# Side-chain replacements in a minibinder against a bacterial DUF3052 protein

The starting design was a 63-residue helical minibinder that rested its second and third helices against a bacterial DUF3052 domain-containing protein.

Target sequence: MASGYSNTPLVQKLGIREGFIIAIVDAPRDNPAALGRLPKGVAVLERLEGPLDLIHFFSREKRSLEVAVPRLKWALETDGLLGVSWPKRSSKIESDLDGNVVREIGLKQDLVDVKVCVVDETWSALKFVFRFHSASHYLPGPSDG

Starting binder: MSEKEIFEKFREFLEKEGLDLYLDLYEDIAKGGGDESLMDMLIEELREDMPEYYERFLEFLKQ

In silico complex, binder last:
Amino acid sequence: MASGYSNTPLVQKLGIREGFIIAIVDAPRDNPAALGRLPKGVAVLERLEGPLDLIHFFSREKRSLEVAVPRLKWALETDGLLGVSWPKRSSKIESDLDGNVVREIGLKQDLVDVKVCVVDETWSALKFVFRFHSASHYLPGPSDG
Amino acid sequence: MSEKEIFEKFREFLEKEGLDLYLDLYEDIAKGGGDESLMDMLIEELREDMPEYYERFLEFLKQ
Repeated sequence: MASGYSNTPLVQKLGIREGFIIAIVDAPRDNPAALGRLPKGVAVLERLEGPLDLIHFFSREKRSLEVAVPRLKWALETDGLLGVSWPKRSSKIESDLDGNVVREIGLKQDLVDVKVCVVDETWSALKFVFRFHSASHYLPGPSDG
Repeated sequence: MSEKEIFEKFREFLEKEGLDLYLDLYEDIAKGGGDESLMDMLIEELREDMPEYYERFLEFLKQ
């Protein structure tokens, strides 16, 4: 009898779509299929040469993530997506990251977390977008009808 | 039902169903003060990832 487990591929959870130009940074060697099958036309770059639609960054260390975020932001399109993965407590991988710490780092650097992702037995992820910074607020714009 | 009550029922549900990946993340969020936004997103993650379990959770809340 089938029991509950994760059904949705991480690529879908992160919002990777056809034609995206993406980068995957510091992914563990034993988990190269973490994203699974990519949509048509997705290009995966080996270097952070922007502008990218999405970056998926793996981190185990708070300092490493803090140092990396400005560089990651610089490489992203303004409507680009940043996925940050960190080890689950149950994975036994030594890490000073958790969801709250990752969230705080993003918020301090003008990103907004929009989705928590359950990934697998080793990794969790948080998806960020840029905070809109025009004088007042995030507005989709008025509709004439 | 308050959001605090919903989150506690969510924890109970995760334990009951053996959803260990979710429970681990719940505990990480709770340890850091249990930010409501992160908790709401975790519930939404269940809905998107495992919709059958989300429907069972909604039923669990009625108890």

On binder helix 2, L21, Y22 and L25 covered a target patch around strand residues V116 and V118, while D24 and D28 paired with target K88 and R89. On helix 3, M41 lay along target residues D113 to V116, and E45, E48 and D49 formed salt bridges with target K13 or K115.

All structures and binding effects were modelled in silico rather than measured. Each candidate was built on, and compared with, the best design so far, called the template.

## L38V and Y53A

Binder L38, in helix 3, leaned against target N100 and R103, and Y53, in helix 4, touched target S3. With both shortened, the candidate ranked worse. V38 kept only R103, A53 had no lasting contact, and binder D24 lost its salt bridge to target K88. Reduced coverage may explain the drop, though either replacement could be responsible.

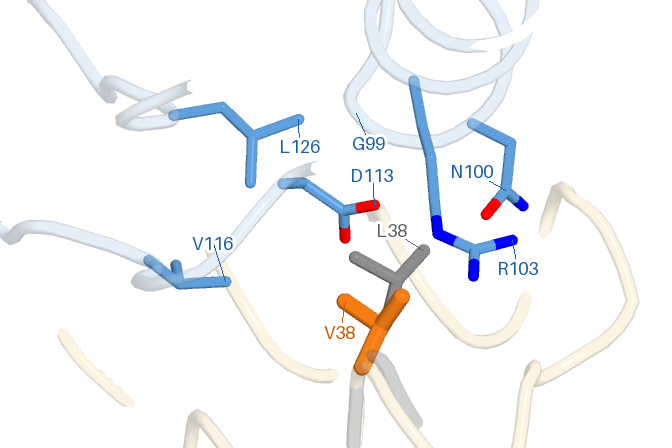
L38V near target N100, R103 and L126, with the old side chain gray, the new one orange and target residues blue. These views use one predicted model apiece and draw its polar contacts as dashes; only those that persist from model to model count as bonds in the text.

## L25F and D35E

Binder L25, in helix 2, sat against target V116 and S124, while loop residue D35 formed a salt bridge with target R103. Predicted affinity rose, and this candidate became the template.

F25 kept both contacts and also reached target W86. E35 touched R103 without the salt bridge, and binder S37 gained a hydrogen bond to that arginine. The phenyl ring plausibly filled the hydrophobic patch better than leucine, although its effect was not separated from that of D35E.

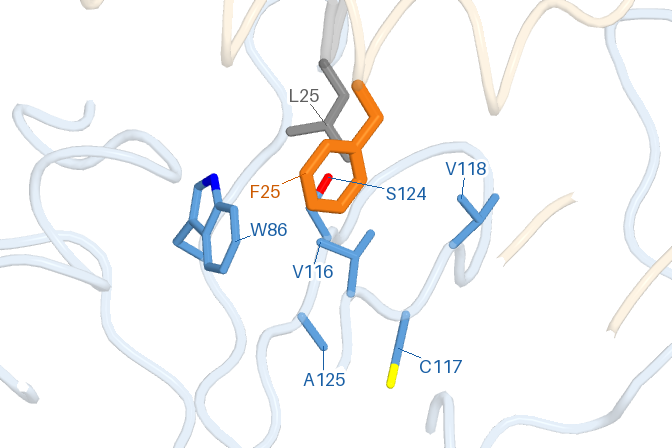
L25F among target W86, V116, V118 and S124.

## Y22D and E27K

In helix 2, Y22 contacted target V118, whereas E27 had no regular partner. The pair ranked far worse. The binder could no longer be placed reliably, so there were no new contacts to interpret. Putting a carboxylate where a ring had covered a valine is a likely cause, but E27K may have contributed.

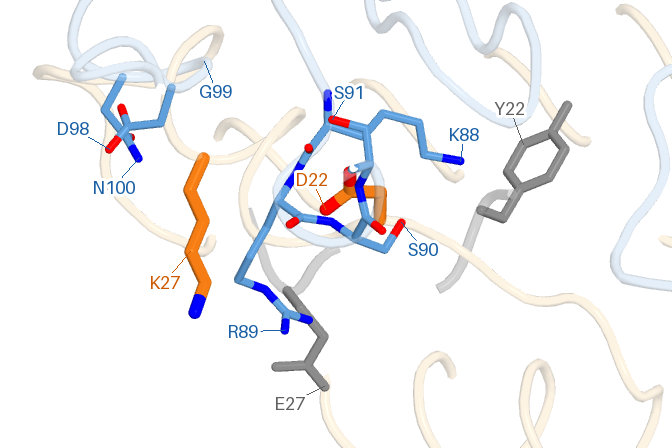
Y22D and E27K superimposed on the earlier pose, with target K88, R89, S90 and D98.

## L21R and Y22I

Binder L21 nestled among target Y5, V118, D120 and E121, and its neighbor Y22 shared V118. The calculation strongly disfavored these replacements and left the binding arrangement uncertain. A long charged side chain beside a β-branched one may have disrupted the nonpolar cover over V118.

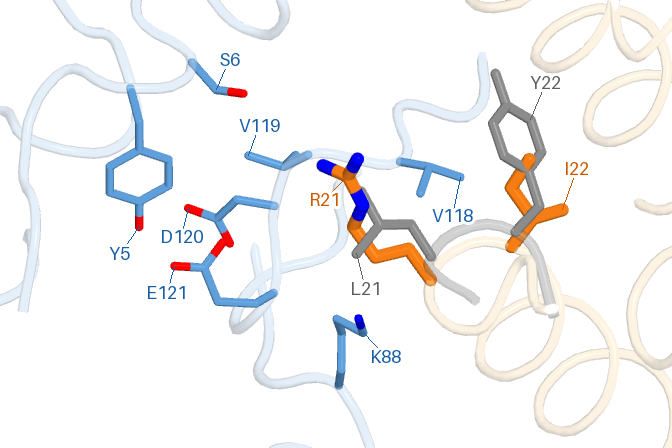
L21R and Y22I with target Y5, V118, D120 and E121.

## Y22I and F25N

This candidate replaced two binder rings: Y22, on target V118, and F25, on target W86, V116 and S124. It was predicted to be severely damaging, and no dependable placement emerged. Small, polar asparagine is probably a poor match for that surface, although Y22I had also been part of the previous large loss.

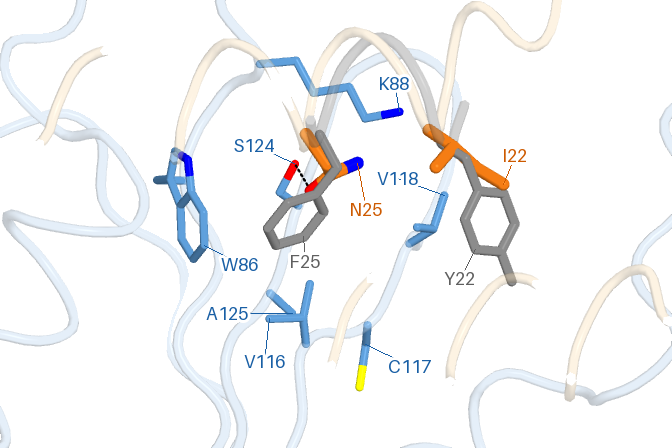
F25N and Y22I with target W86, V116, V118 and S124.

## D20K and G32S

D20, in helix 2, made no consistent target contact, and binder loop residue G32 only grazed target N100. The ranking was essentially unchanged, so the template stayed. K20 brushed target Y5 and S32 hydrogen-bonded to target D98, while binder E35 left target R103. An exposed hydrogen bond competes with water, which may be why adding one brought no net gain.

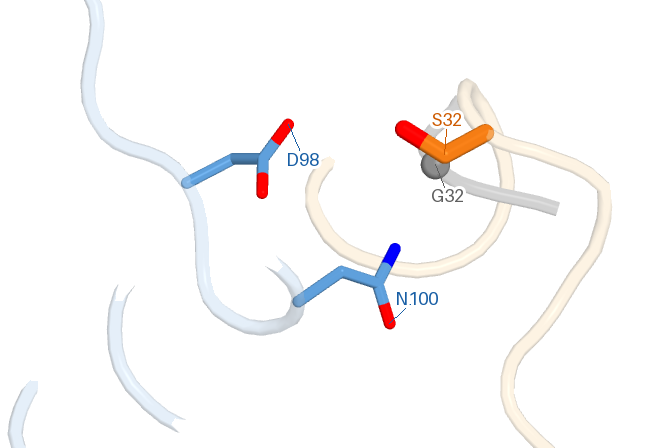
G32S beside target D98 and N100.

## L21P and D28E

Binder L21 contacted target Y5, V118, D120 and E121. Further along helix 2, D28 touched target D98 and hydrogen-bonded to the backbone of target G99. The pair was predicted to be tolerated, with no gain, and was not kept.

P21 traded leucine's packing for a backbone hydrogen bond to target K88. E28 retained the old contacts and added target W86, R89 and N100, but the bonds from binder D24 to K88 and binder I29 to N100 disappeared. Gains and losses may have cancelled.

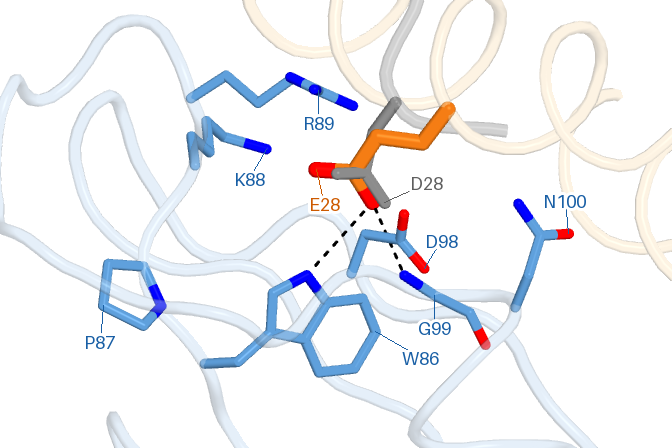
D28E among target W86, R89, D98, G99 and N100.

## F25I and R47Y

Binder F25 lay against target W86, V116 and S124, while R47, in helix 3, had no stable target contact. Predicted binding became much weaker. I25 touched target V116, V118 and S124 but missed W86, and Y47 found no partner. Losing the aromatic contact is the likelier explanation, though an indirect effect of R47Y cannot be excluded.

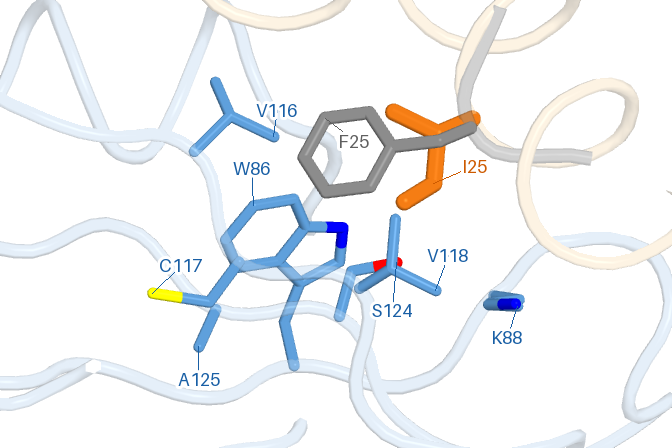
F25I with target W86, V116, V118 and S124.

## I29V and L38Y

Binder I29 made a backbone hydrogen bond to target N100, and L38 fitted against target N100, R103 and L126. This candidate ranked far below the template.

V29 preserved the hydrogen bond. Y38 exchanged N100 for target V116, binder E35 lost R103, and binder K31 came close to the similarly charged target R89. Since both valine and tyrosine at position 38 lost N100 in poorer candidates, leucine's shape may suit this spot, but neither was tested alone.

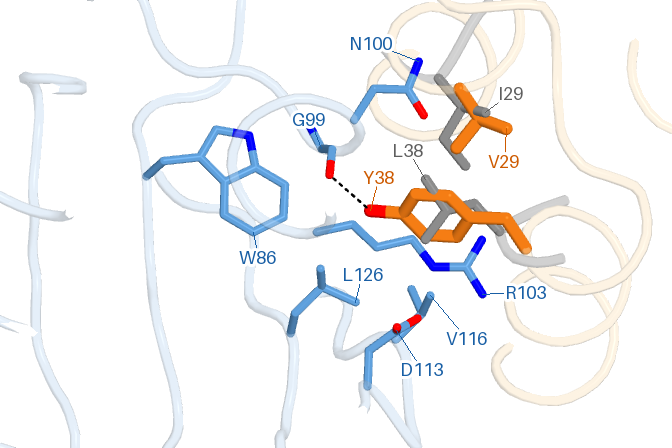
L38Y and I29V near target N100, R103, V116 and L126.

## D20K and E35N

Binder D20 still lacked a target partner, and loop residue E35 rested on target R103. The calculation favored this pair, making it the new template.

K20 only skimmed target G4, N35 did the same at target N100, and binder K31 approached target R89. These contacts do not explain the gain. D20K had made no net difference alongside G32S, which points tentatively to E35N or to the combination.

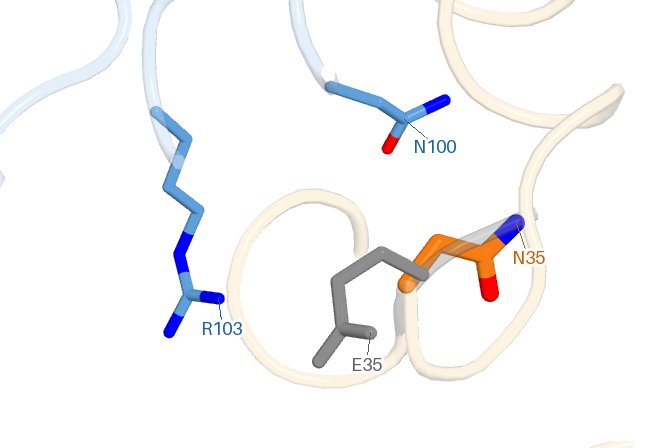
E35N beside target N100 and R103.

## L42I and E48L

In helix 3, L42 had marginal contact with target V116 and V118, and E48 formed a salt bridge with target K115. Predicted affinity fell sharply. I42 settled against V116, but L48 could not keep the salt bridge, and binder E45 lost both its packing and its backbone-directed hydrogen bond at V118. Disturbing these two glutamates probably cost more than the new packing returned.

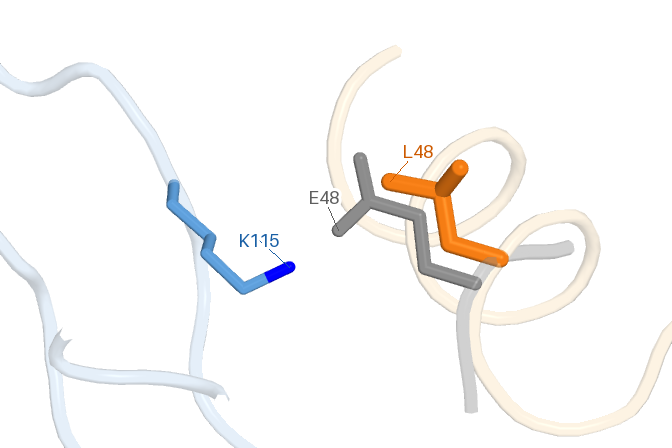
E48L beside target K115.

## Y22F and D40F

Binder Y22 covered target V118, while D40, in helix 3, had no persistent contact. The candidate ranked about level with the template and was not adopted. F22 held V118, F40 stayed unengaged, and binder N35 came to rest on target R103. The tyrosine hydroxyl therefore seemed dispensable as long as the ring remained.

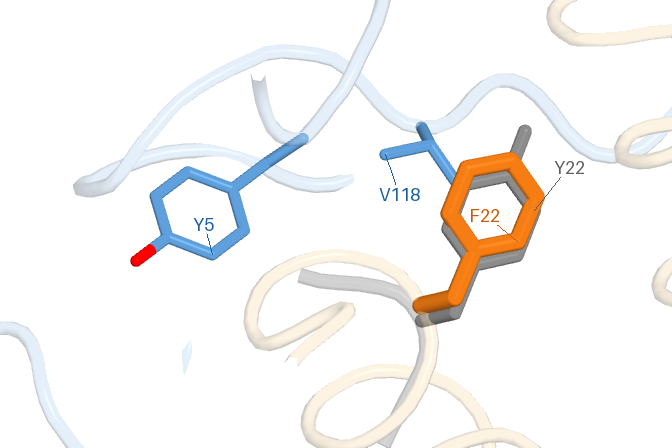
Y22F with target Y5 and V118.

## M50Q and Y53E

Binder M50, in a loop, and Y53, in helix 4, touched Y5 and S3 respectively near the target's N-terminus. Predicted binding held steady, and the template was retained. Q50 hydrogen-bonded to the Y5 backbone and contacted target N7, E53 disengaged, and binder D24 gained a hydrogen bond to target S90. This edge appeared to accept polar residues, and the S3 contact looked nonessential.

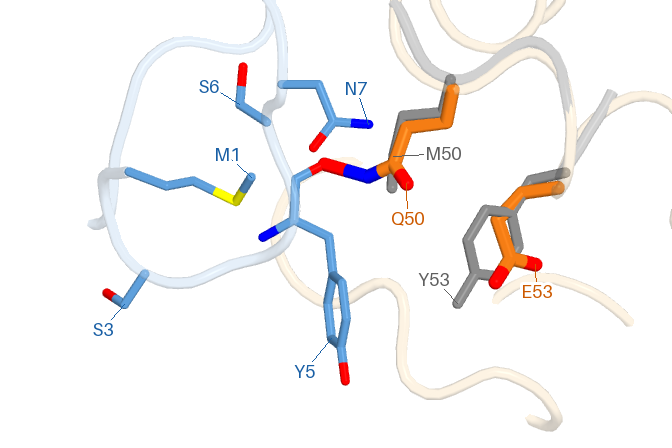
M50Q and Y53E near target S3, Y5, S6 and N7.

## Y22F and K31D

Binder Y22 sat on target V118, and loop residue K31 pressed against target R89, bringing two positive charges together. The replacements were predicted to be advantageous, and both entered the template.

F22 kept V118, while D31 made no lasting target contact. Binder D24 gained a hydrogen bond to target S90, and binder I29 added packing against target N100. As Y22F had been neutral alongside D40F, relief of charge repulsion is the more plausible reason, though K31D was never isolated.

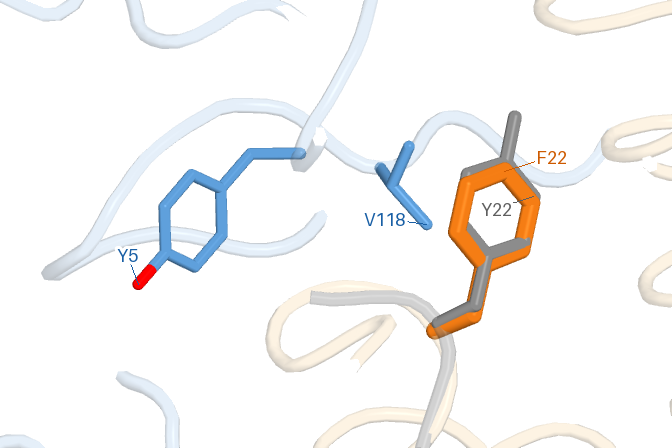
Y22F shown against target Y5 and V118.

## F25W and E48D

Binder F25 occupied the patch formed by target W86, V116 and S124, and E48 paired with target K115. The result ranked far worse. Neither W25 nor D48 maintained a target contact, and binder I29 lost its hold on target G99 and N100. Tryptophan may have been too bulky, aspartate too short, or both, even though each preserved the chemical class.

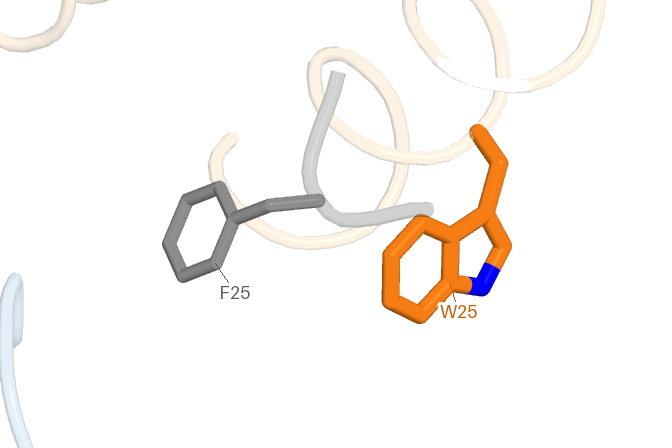
F25W with the old binder superimposed on the new pose and no target residues drawn.

## L21F and E45V

Binder L21 touched target Y5, V118 and D120. E45, in helix 3, bridged target K13 and K115, lay against target V116 and V118, and hydrogen-bonded to the V118 backbone. This pair was heavily disfavored by the calculation, with no trustworthy arrangement of the complex. Valine can make none of glutamate's polar side-chain interactions, so E45V is the main suspect, although the larger F21 might also have interfered.

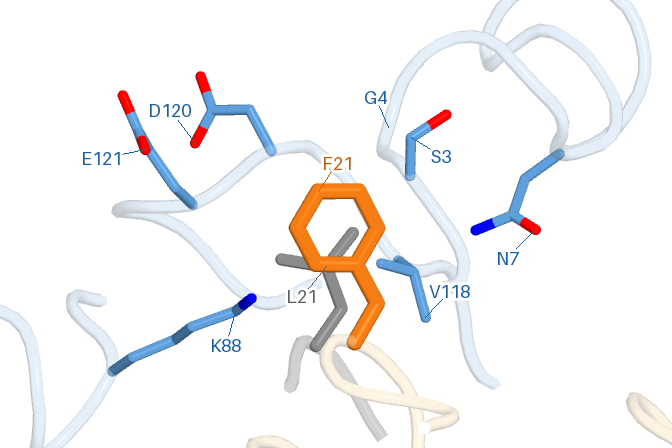
L21F near target K88, V118, D120 and E121.

## D28N and E48I

Binder D28 hydrogen-bonded to target W86 and the target G99 backbone while touching target D98, and E48 held its salt bridge to target K115. Predicted affinity dropped steeply.

N28 reproduced the aspartate's contacts, but I48 scarcely reached K115. Binder D24 also lost target S90, and binder I29 lost its packing on target N100. The missing salt bridge is the simplest explanation: it was absent with leucine, aspartate and isoleucine at position 48, and all those candidates fared far worse, though each carried a second replacement.

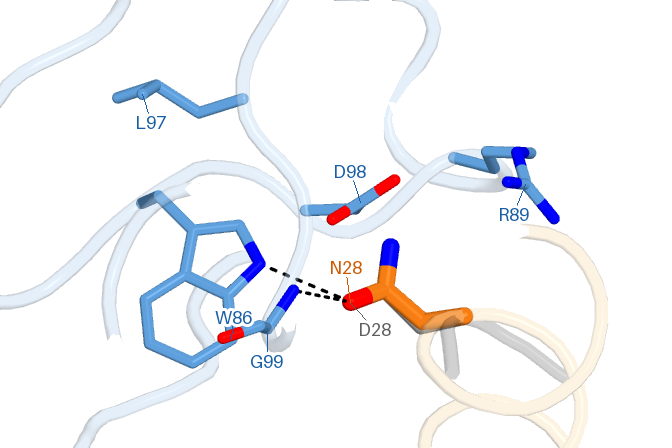
D28N among target W86, R89, D98 and G99.

## The final design and what the target wants

The best design came from the Y22F and K31D candidate. It carried D20K, Y22F, L25F, K31D and D35N relative to the starting binder, ranked far better than that binder, and had a confidently predicted interface.

Final binder: MSEKEIFEKFREFLEKEGLKLFLDFYEDIADGGGNESLMDMLIEELREDMPEYYERFLEFLKQ

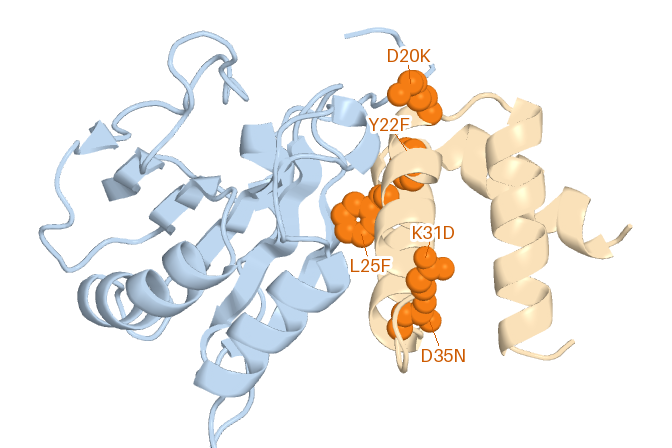
The final complex, with the target pale blue, the binder pale orange and side chains that differ from the start as orange spheres.

Because replacements came in pairs, preferences at single positions remain inferences. On helix 2, the predictions favor phenylalanine at binder position 25, against target W86, V116 and S124, and phenylalanine or tyrosine at 22, over target V118. Binder L21 extends this hydrophobic face, although proline was tolerated there alongside D28E. Binder D24 and D28 border it with polar bonds to target K88, S90, W86 and G99.

On helix 3, the predictions favor leucine at 38 and glutamates at 45 and 48, with E45 reaching target K13 and K115 and E48 reaching K115. Binder M41 and D49 also made extensive contacts but were never varied. Binder positions 20, 32, 40, 50 and 53 appeared more permissive, and the best design had asparagine at 35.

The calculations argue against a positive charge at binder position 31 beside target R89, a smaller or bulkier substitute for binder F25 or L38, removal of the ring at 22, and loss of the glutamates that reach the target's lysines.